How does a binder grip a surface where oily side chains lie beside charged groups and exposed backbone? Covering the oily parts is favorable, but any polar group cut off from water needs a new partner. That is the problem at this site on a bacterial STAS/SEC14 domain-containing protein, and the binder facing it is a nanobody.

Target sequence: MKLFENEYVTLSIDENIPCLEWIGKKYMPSEAFKESEEKSLELYLKYKDRHPGMQWFIDASEVGPVSLQDTEWVIENILPQFAAAGLIKEAFVMPTRAIGKITVDNYRSDAGETIEIELFDTTEAAKDWLKS

Starting nanobody: QVQLVESGGGLVQAGGSLRLSCAASRSGVILLVVGWYRQAPGKQRELVADINYDGSTNYADSVKGRFTIARDNAKNTAYLQMNSLKPEDTAVYYCNAELEYGWRVELWGQGTQVTVSS

Backbone model:
Amino acid sequence: MKLFENEYVTLSIDENIPCLEWIGKKYMPSEAFKESEEKSLELYLKYKDRHPGMQWFIDASEVGPVSLQDTEWVIENILPQFAAAGLIKEAFVMPTRAIGKITVDNYRSDAGETIEIELFDTTEAAKDWLKS
Amino acid sequence: QVQLVESGGGLVQAGGSLRLSCAASRSGVILLVVGWYRQAPGKQRELVADINYDGSTNYADSVKGRFTIARDNAKNTAYLQMNSLKPEDTAVYYCNAELEYGWRVELWGQGTQVTVSS
């Protein structure tokens, strides 16, 4: 069920998981990235009670790099609100990222350990993990 | 926090060599793409060279044959070997890297001065 779309991102719900889907289309300027994160939180809060156990799926495979400052802003301002709302798992798809596990550990640690965060090569693997 | 740490700049006579290094300040961080840019006074910042994680490289025409970019993935460090330096190579050299930190992120170093005297 598609909920939002702009030039940079599509936000939807996969009811079978269930999960909020963040699907990036291309490089995002800082303002667009932050807006997409705020919109994701808004939609999670709106729909979480309709979809018990809803988690977060992110397809970042087509997204260009974001700034370190924006990533830190997400950790400080967005992730705590997701956690307070009941989010437990966040899955990222980043193809050709077999070497990324170590850097995910740093991000997870900086995010405060309340949300499990993992990287995957495929959508199928990510969604299988979100169901478990 | 993750920072890029640059070193190796300085003053050298024309025809000389310098080796710049760029490393992530935090262990466990993997540099995906590392590039060197330079900016001379009154000019726009320009790409000098970059190197992907797979080792493929790109060079500005003005430095081909003189500069070599390389990486040591075990040390998570990239190097710019600058040979046959000319006065027109005088600039502040900036390391730029893409790294993975939950998201794919981009960082810039603070810059290191390279001065080539005639």
């Amino acid at each position: 069920m598609k909920l939002f779309e702009n030039e940079y991102v599509t936000l939807s719900i996969d009811e079978n998981i269930p999960c909020l889907e963040w699907i990036g289309k291309k490089y995002m300027p800082s303002e667009a990235f932050k807006e997409s994160e705020e919109k994701s939180l808004e939609l999670y809060l709106k729909y979480k009670d309709r979809h018990p156990g809803m988690q977060w799926f992110i397809d970042a495979s087509e997204v260009g790099p974001v700034s370190l400052q924006d990533t830190e802003w997400v950790i400080e301002n967005i992730l705590p609100q997701f956690a307070a709302a009941g989010l437990i798992k966040e899955a990222f798809v980043m193809p050709t990222r077999a070497i990324g596990k170590i850097t995910v550990d740093n991000y997870r640690s900086d995010a405060g350990e309340t949300i499990e965060i993992e990287l995957f090569d495929t959508t199928e693997a990510a969604k299988d993990w979100l169901k478990s | 926090q993750v920072q890029l740490v640059e070193s190796g700049g300085g003053l050298v006579q024309a025809g000389g060599s310098l080796r710049l290094s760029c490393a992530a300040s935090r262990s466990g961080v993997i540099l995906l793409v590392v590039g060197w840019y330079r900016q001379a006074p009154g000019k726009q910042r320009e790409l000098v060279a970059d190197i992907n994680y797979d080792g493929s490289t790109n060079y500005a025409d003005s430095v081909k044959g003189r500069f070599t970019i390389a990486r040591d993935n075990a040390k998570n460090t990239a190097y710019l070997q600058m040979n046959s330096l000319k006065p027109e190579d005088t600039a502040v050299y900036y390391c730029n890297a893409e790294l993975e930190y939950g998201w794919r992120v981009e960082l810039w170093g603070q810059g290191t001065q390279v001065t080539v005297s005639s």

Numbering is sequential along each chain and follows no antibody scheme. Every structure and effect described here is computed by a model, not measured. At the start, the nanobody's third binding loop, CDR3, makes most of the contacts.

Round 1. What happens on changing binder glycine 102 to isoleucine, tryptophan 103 to tyrosine and valine 105 to leucine?

Prediction: The variant scores far below the starting design, which stays. Binder Trp103 originally sits among target Trp22, Phe33, Ile58, Val66 and Phe92. A smaller ring there or extra bulk nearby may spoil the fit, but the model cannot place the variant reliably, and the replacements cannot be judged separately.

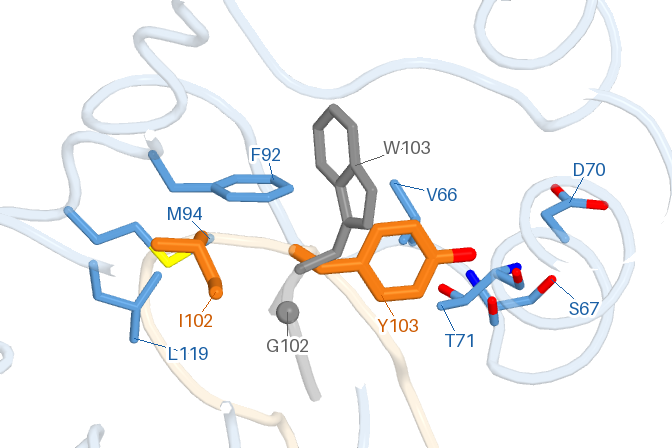
Binder tryptophan 103 to tyrosine and glycine 102 to isoleucine, overlaid on the earlier pose near target Val66 and Phe92, with old side chains gray, new ones orange and target residues blue. Dashes in these pictures mark polar contacts in a single prediction; the description keeps to bonds found in a majority of the models.

Round 2. How does binder tyrosine 53 to aspartate, in CDR2, fare?

Prediction: It is expected to reduce affinity, so tyrosine stays. The ring rests against target Ile99, whereas aspartate only grazes target Thr96 and Arg97. A short, charged side chain is probably a poor substitute for that nonpolar contact.

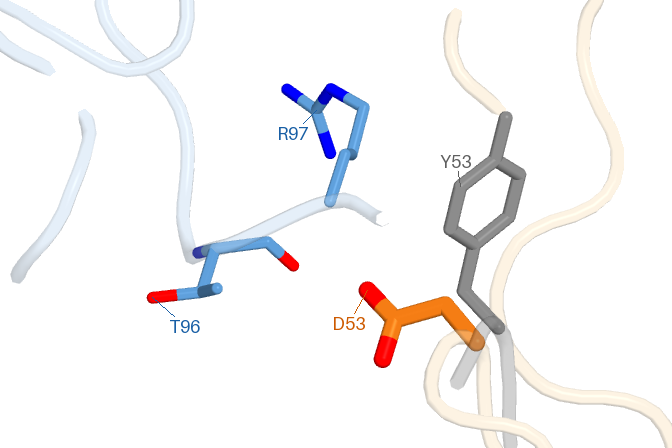
Binder tyrosine 53 to aspartate near target Thr96 and Arg97, with the old binder overlaid on the new pose.

Round 3. What follows from binder arginine 26 to serine, arginine 104 to glutamate and valine 105 to isoleucine?

Prediction: This set comes out far behind and is dropped. In the starting design, binder Arg26 in CDR1 forms a salt bridge with target Asp110, while binder Arg104 and Val105 lie along the target stretch from Gly64 to Leu68. Losing positive charge against an acidic target may hurt, but there is no dependable structure to check this against.

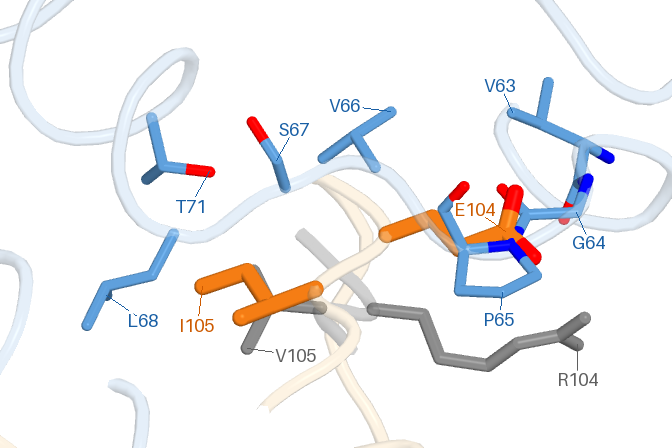
Binder arginine 104 to glutamate and valine 105 to isoleucine, overlaid on the earlier pose beside target Pro65, Val66 and Leu68.

Round 4. What is the effect of binder tyrosine 101 to methionine with valine 105 to threonine?

Prediction: The pair is expected to enhance affinity and becomes the best design so far. Binder Met101 keeps tyrosine's contacts with target Leu68 and Thr71 but gives up the rest, including a hydrogen bond to target Asp110. Binder Thr105, similar to valine in shape, adds a hydroxyl and hydrogen bonds to target Thr71. That bond may help, but the pose also shifts, and neither replacement can be credited alone.

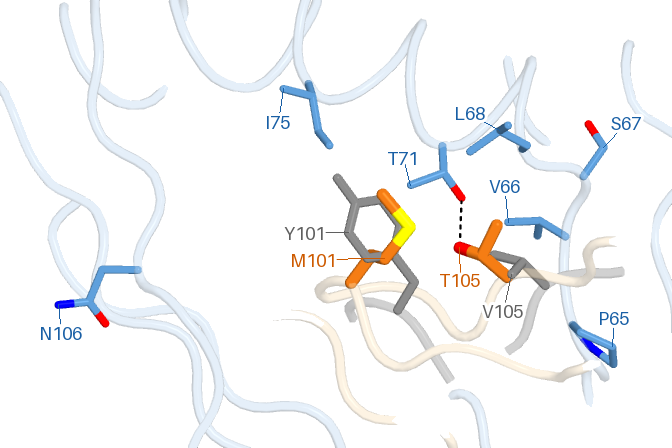
Binder tyrosine 101 to methionine and valine 105 to threonine, with target Leu68, Thr71 and Ile75.

Round 5. What does binder arginine 104 to serine do?

Prediction: It falls far below the best design so far and is discarded. Arginine lies against target Gly64 and Pro65 while its backbone hydrogen bonds to that of target Val66. Serine could in principle make the same bond, yet no reliable complex emerges, suggesting that a large side chain matters here.

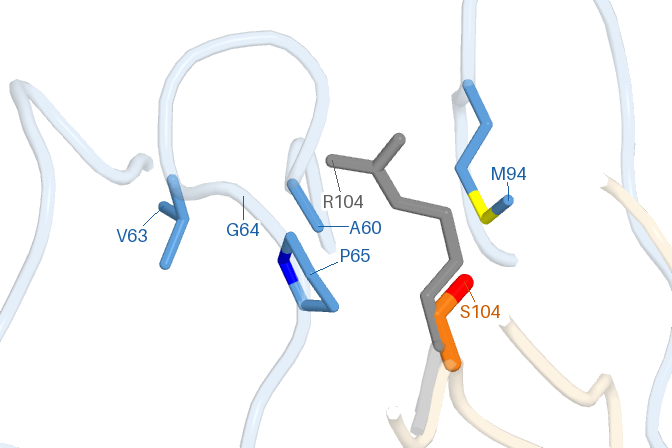
Binder arginine 104 to serine, overlaid on the earlier pose near target Gly64, Pro65 and Met94.

Round 6. How do binder glycine 28 to histidine, isoleucine 30 to methionine and tryptophan 103 to tyrosine fare together?

Prediction: A large loss of affinity is expected, and none is kept. The two CDR1 positions make only glancing contact beforehand, whereas binder Trp103 fills the pocket around target Phe33 and Phe92 and hydrogen bonds to target Glu37. As in round 1, a variant carrying Tyr103 cannot be placed with confidence. This makes tyrosine a suspect, though it is not tested alone.

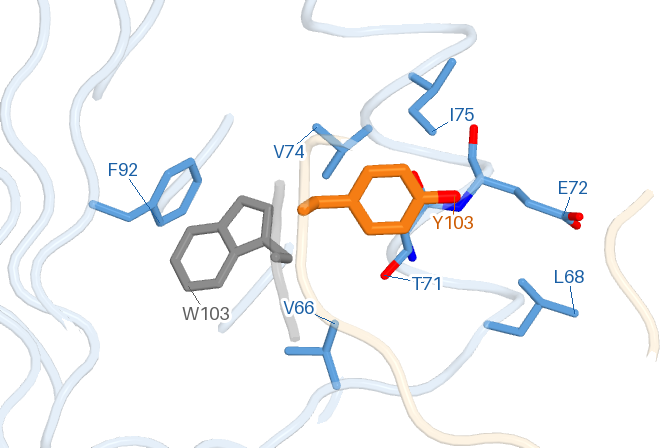
Binder tryptophan 103 to tyrosine, overlaid on the earlier pose among target Val66, Val74 and Phe92.

Round 7. What about binder tryptophan 103 to arginine?

Prediction: The variant scores far below the best design so far, so tryptophan remains. Arginine could in principle pair with target Glu37, but it removes a broad ring from a largely hydrophobic pocket. In this version of the loop, the model finds no convincing way to dock it.

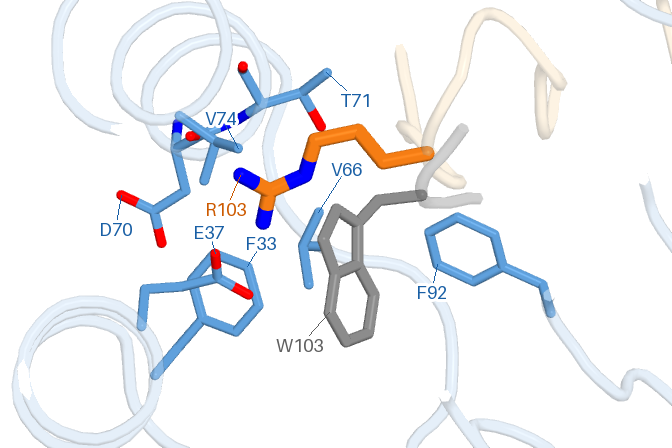
Binder tryptophan 103 to arginine, overlaid on the earlier pose near target Phe33, Glu37 and Phe92.

Round 8. What comes of binder methionine 101 to serine?

Prediction: Serine comes out behind, and methionine stays. The contacts from this position to target Leu68 and Thr71 vanish, leaving a faint touch on target Val104. Binder Thr105 trades its hydrogen bond to target Thr71 for bonds to the target backbone, and binder Glu106 loses its backbone bond to target Val66. Methionine's nonpolar reach probably helps seat the loop.

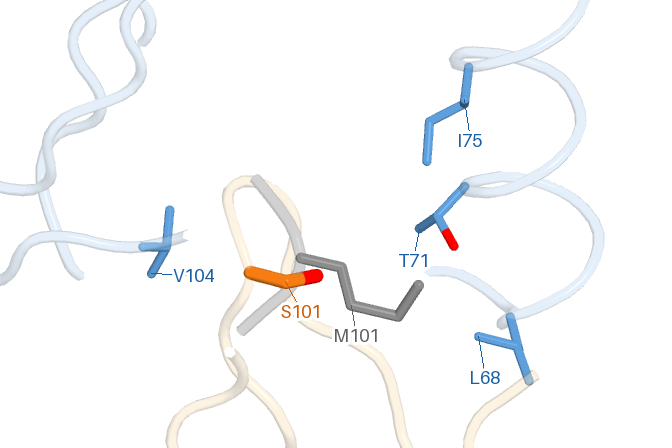
Binder methionine 101 to serine, with target Leu68, Thr71 and Val104.

Round 9. How does the design respond to binder glutamate 100 to arginine?

Prediction: The reversal of charge is expected to reduce affinity and is not retained. Glutamate touches target Val104 and Leu119, while arginine touches target Phe92 and Leu119. These nonpolar neighbors offer neither charge a partner. Binder Thr105 also loses its hold on target Leu68 and Thr71, so accommodating arginine may disturb the loop.

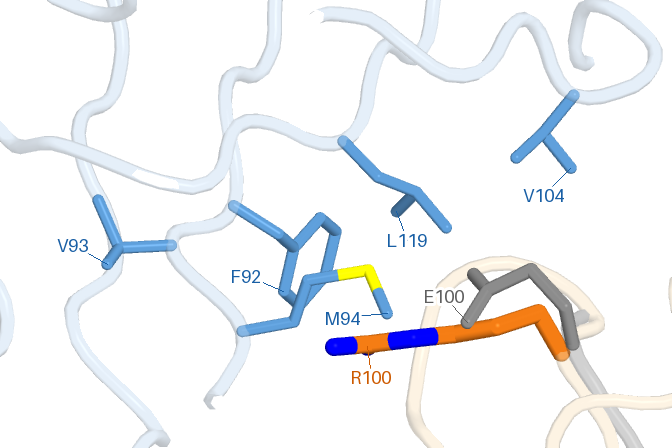
Binder glutamate 100 to arginine, with target Phe92, Val104 and Leu119.

Round 10. What results from binder glycine 28 to leucine?

Prediction: Leucine scores below glycine and is set aside. Either residue merely brushes target Asp105, so the added bulk gains little. Binder Arg26 loses its salt bridge to target Asp105, and binder Tyr53 leaves target Ile99, but the local contacts do not explain the result.

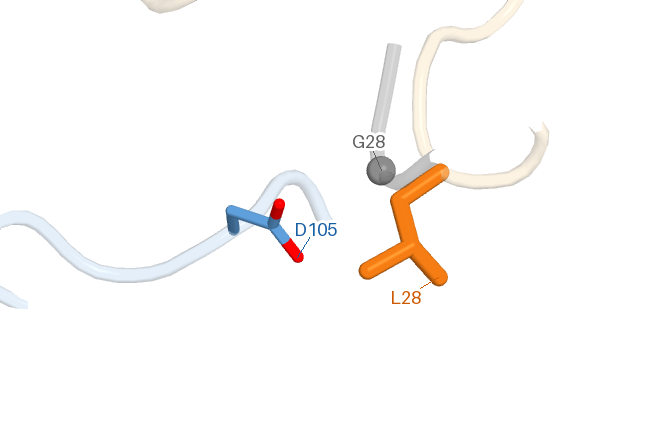
Binder glycine 28 to leucine beside target Asp105.

Round 11. What happens with binder glycine 102 to isoleucine and leucine 107 to valine?

Prediction: The pair lands far behind and is dropped. Binder Gly102 lies just within reach of target Phe92, Ile117 and Leu119, and binder Leu107 leans on target Leu68. The variant has no trustworthy placement, like the other carrying Ile102 in round 1. The loop may need glycine's small size or backbone freedom, although shortening Leu107 could also contribute.

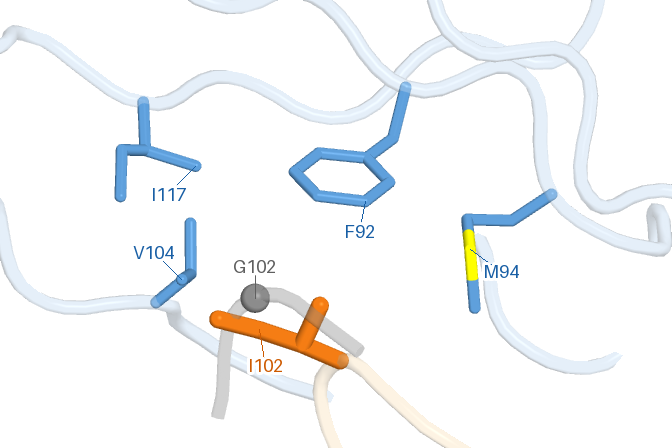
Binder glycine 102 to isoleucine, with target Phe92, Met94 and Ile117.

Round 12. What does binder arginine 104 to tryptophan do?

Prediction: It is expected to enhance affinity and gives the new best design so far. Tryptophan preserves the contacts with target Gly64 and Pro65 and the backbone bond to target Val66, and also reaches target Ala60, Phe92, Met94 and Pro95. Covering this nonpolar patch with a broad ring plausibly explains the gain, which comes despite the loss of the salt bridge from binder Arg26 to target Asp105.

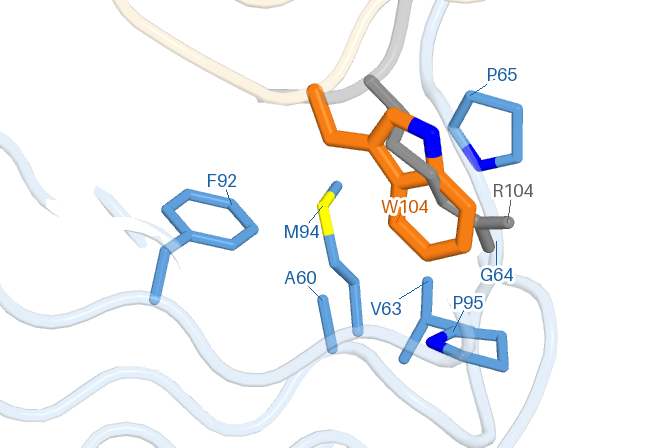
Binder arginine 104 to tryptophan, with target Ala60, Pro65, Met94 and Pro95.

Round 13. How does binder glutamate 100 to lysine fare?

Prediction: Lysine comes out behind, so glutamate stays. Binder Glu100 now sits near the like charge of target Glu90, which might seem to invite a positive residue. Yet lysine forms no salt bridge and lies against target Phe92, Val104 and Leu119, while binder Thr105 again loses its bond to target Thr71. As in round 9, a long positive side chain seems ill suited to this hydrophobic patch.

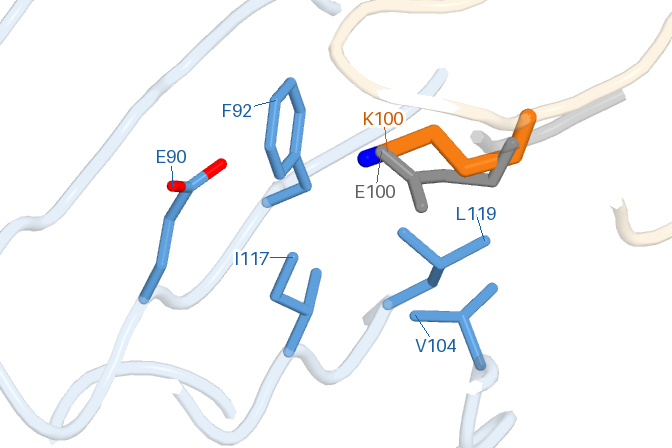
Binder glutamate 100 to lysine, with target Glu90, Phe92 and Leu119.

Round 14. What follows from binder aspartate 54 to glycine, methionine 101 to tyrosine and tryptophan 103 to arginine?

Prediction: The combination scores below the best design so far and is not adopted. Binder Arg103 takes tryptophan's place against target Phe33, Trp56 and Phe92 and forms salt bridges with target Glu37 and Glu90. Binder Tyr101 adds contact with target Ile75, and binder position 54 remains at the fringe. These favorable-looking contacts do not account for the decline.

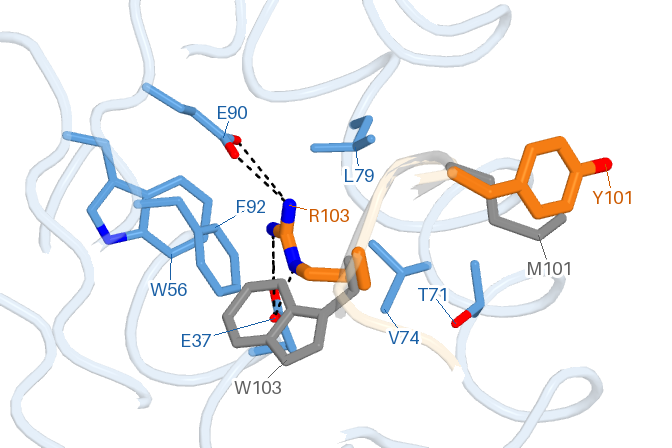
Binder tryptophan 103 to arginine and methionine 101 to tyrosine, with target Glu37, Trp56, Thr71 and Glu90.

Round 15. What follows from binder aspartate 54 to glycine, glutamate 100 to phenylalanine and tryptophan 103 to arginine?

Prediction: This combination comes out ahead, and all three replacements are kept. Binder Arg103 again bridges target Glu37 and Glu90. Binder Phe100 removes a negative charge near target Glu90 and nestles against target Phe92, Tyr107, Ile117 and Leu119. Binder Gly54 gains a backbone hydrogen bond to target Ile99.

The variant differs from that of round 14 only in having Phe100 and Met101 in place of Glu100 and Tyr101. Phenylalanine is a plausible source of the advantage, but its contribution is not isolated.

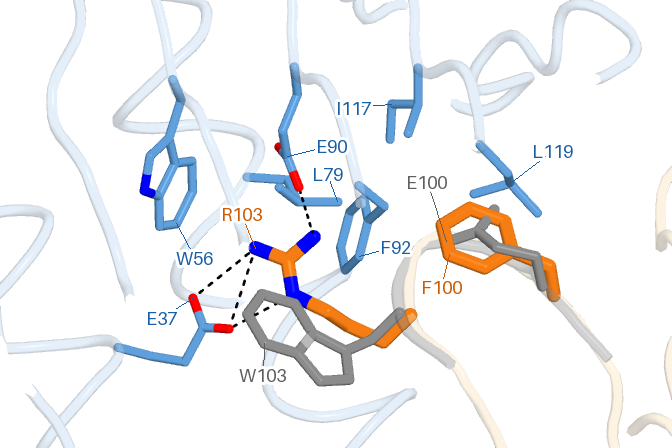
Binder tryptophan 103 to arginine and glutamate 100 to phenylalanine, with target Glu37, Glu90, Phe92 and Leu119.

The design from round 15 is the best overall and scores far above the start, with a confidently modelled interface. It carries Met101 and Thr105 from round 4, Trp104 from round 12, and Gly54, Phe100 and Arg103 from round 15.

Final nanobody: QVQLVESGGGLVQAGGSLRLSCAASRSGVILLVVGWYRQAPGKQRELVADINYGGSTNYADSVKGRFTIARDNAKNTAYLQMNSLKPEDTAVYYCNAELFMGRWTELWGQGTQVTVSS

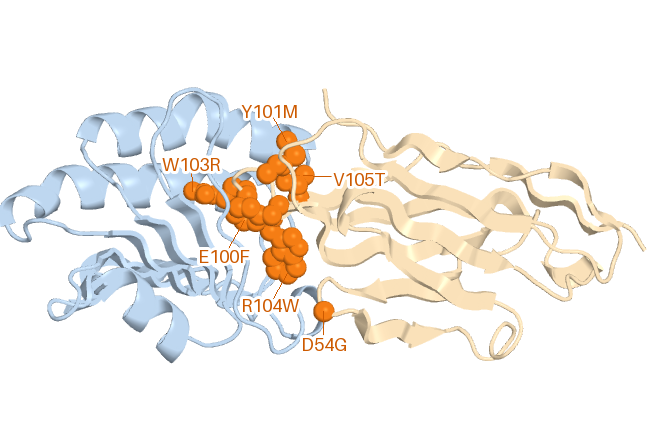
The whole final complex, with the target pale blue, the binder pale orange and side chains that differ from the start as orange spheres.

The predictions favor an interface carried by CDR3, with the backbone of binder residues 104 and 106 paired to target Val66. Around that anchor, they favor a broad aromatic ring at binder 104, over target Pro65, Met94 and Pro95, and a long nonpolar side chain at binder 101, against target Leu68. As parts of combinations, they also favor phenylalanine at binder 100, by target Phe92 and Leu119, and threonine at binder 105, bonded to target Thr71.

The preference at binder 103 depends on its surroundings. Tryptophan suits the pocket's aromatic walls, while arginine can reach target Glu37 and Glu90, but is modelled there only in designs that also carry Trp104 and Gly54. In CDR2, binder Tyr53 and Gly54 add support along target Ala98 and Ile99.

The predictions disfavor serine at binder 101 or 104, arginine or lysine at 100, aspartate at 53 and leucine at 28. Isoleucine at binder 102 and tyrosine at 103 also look risky, though each appears only alongside other replacements.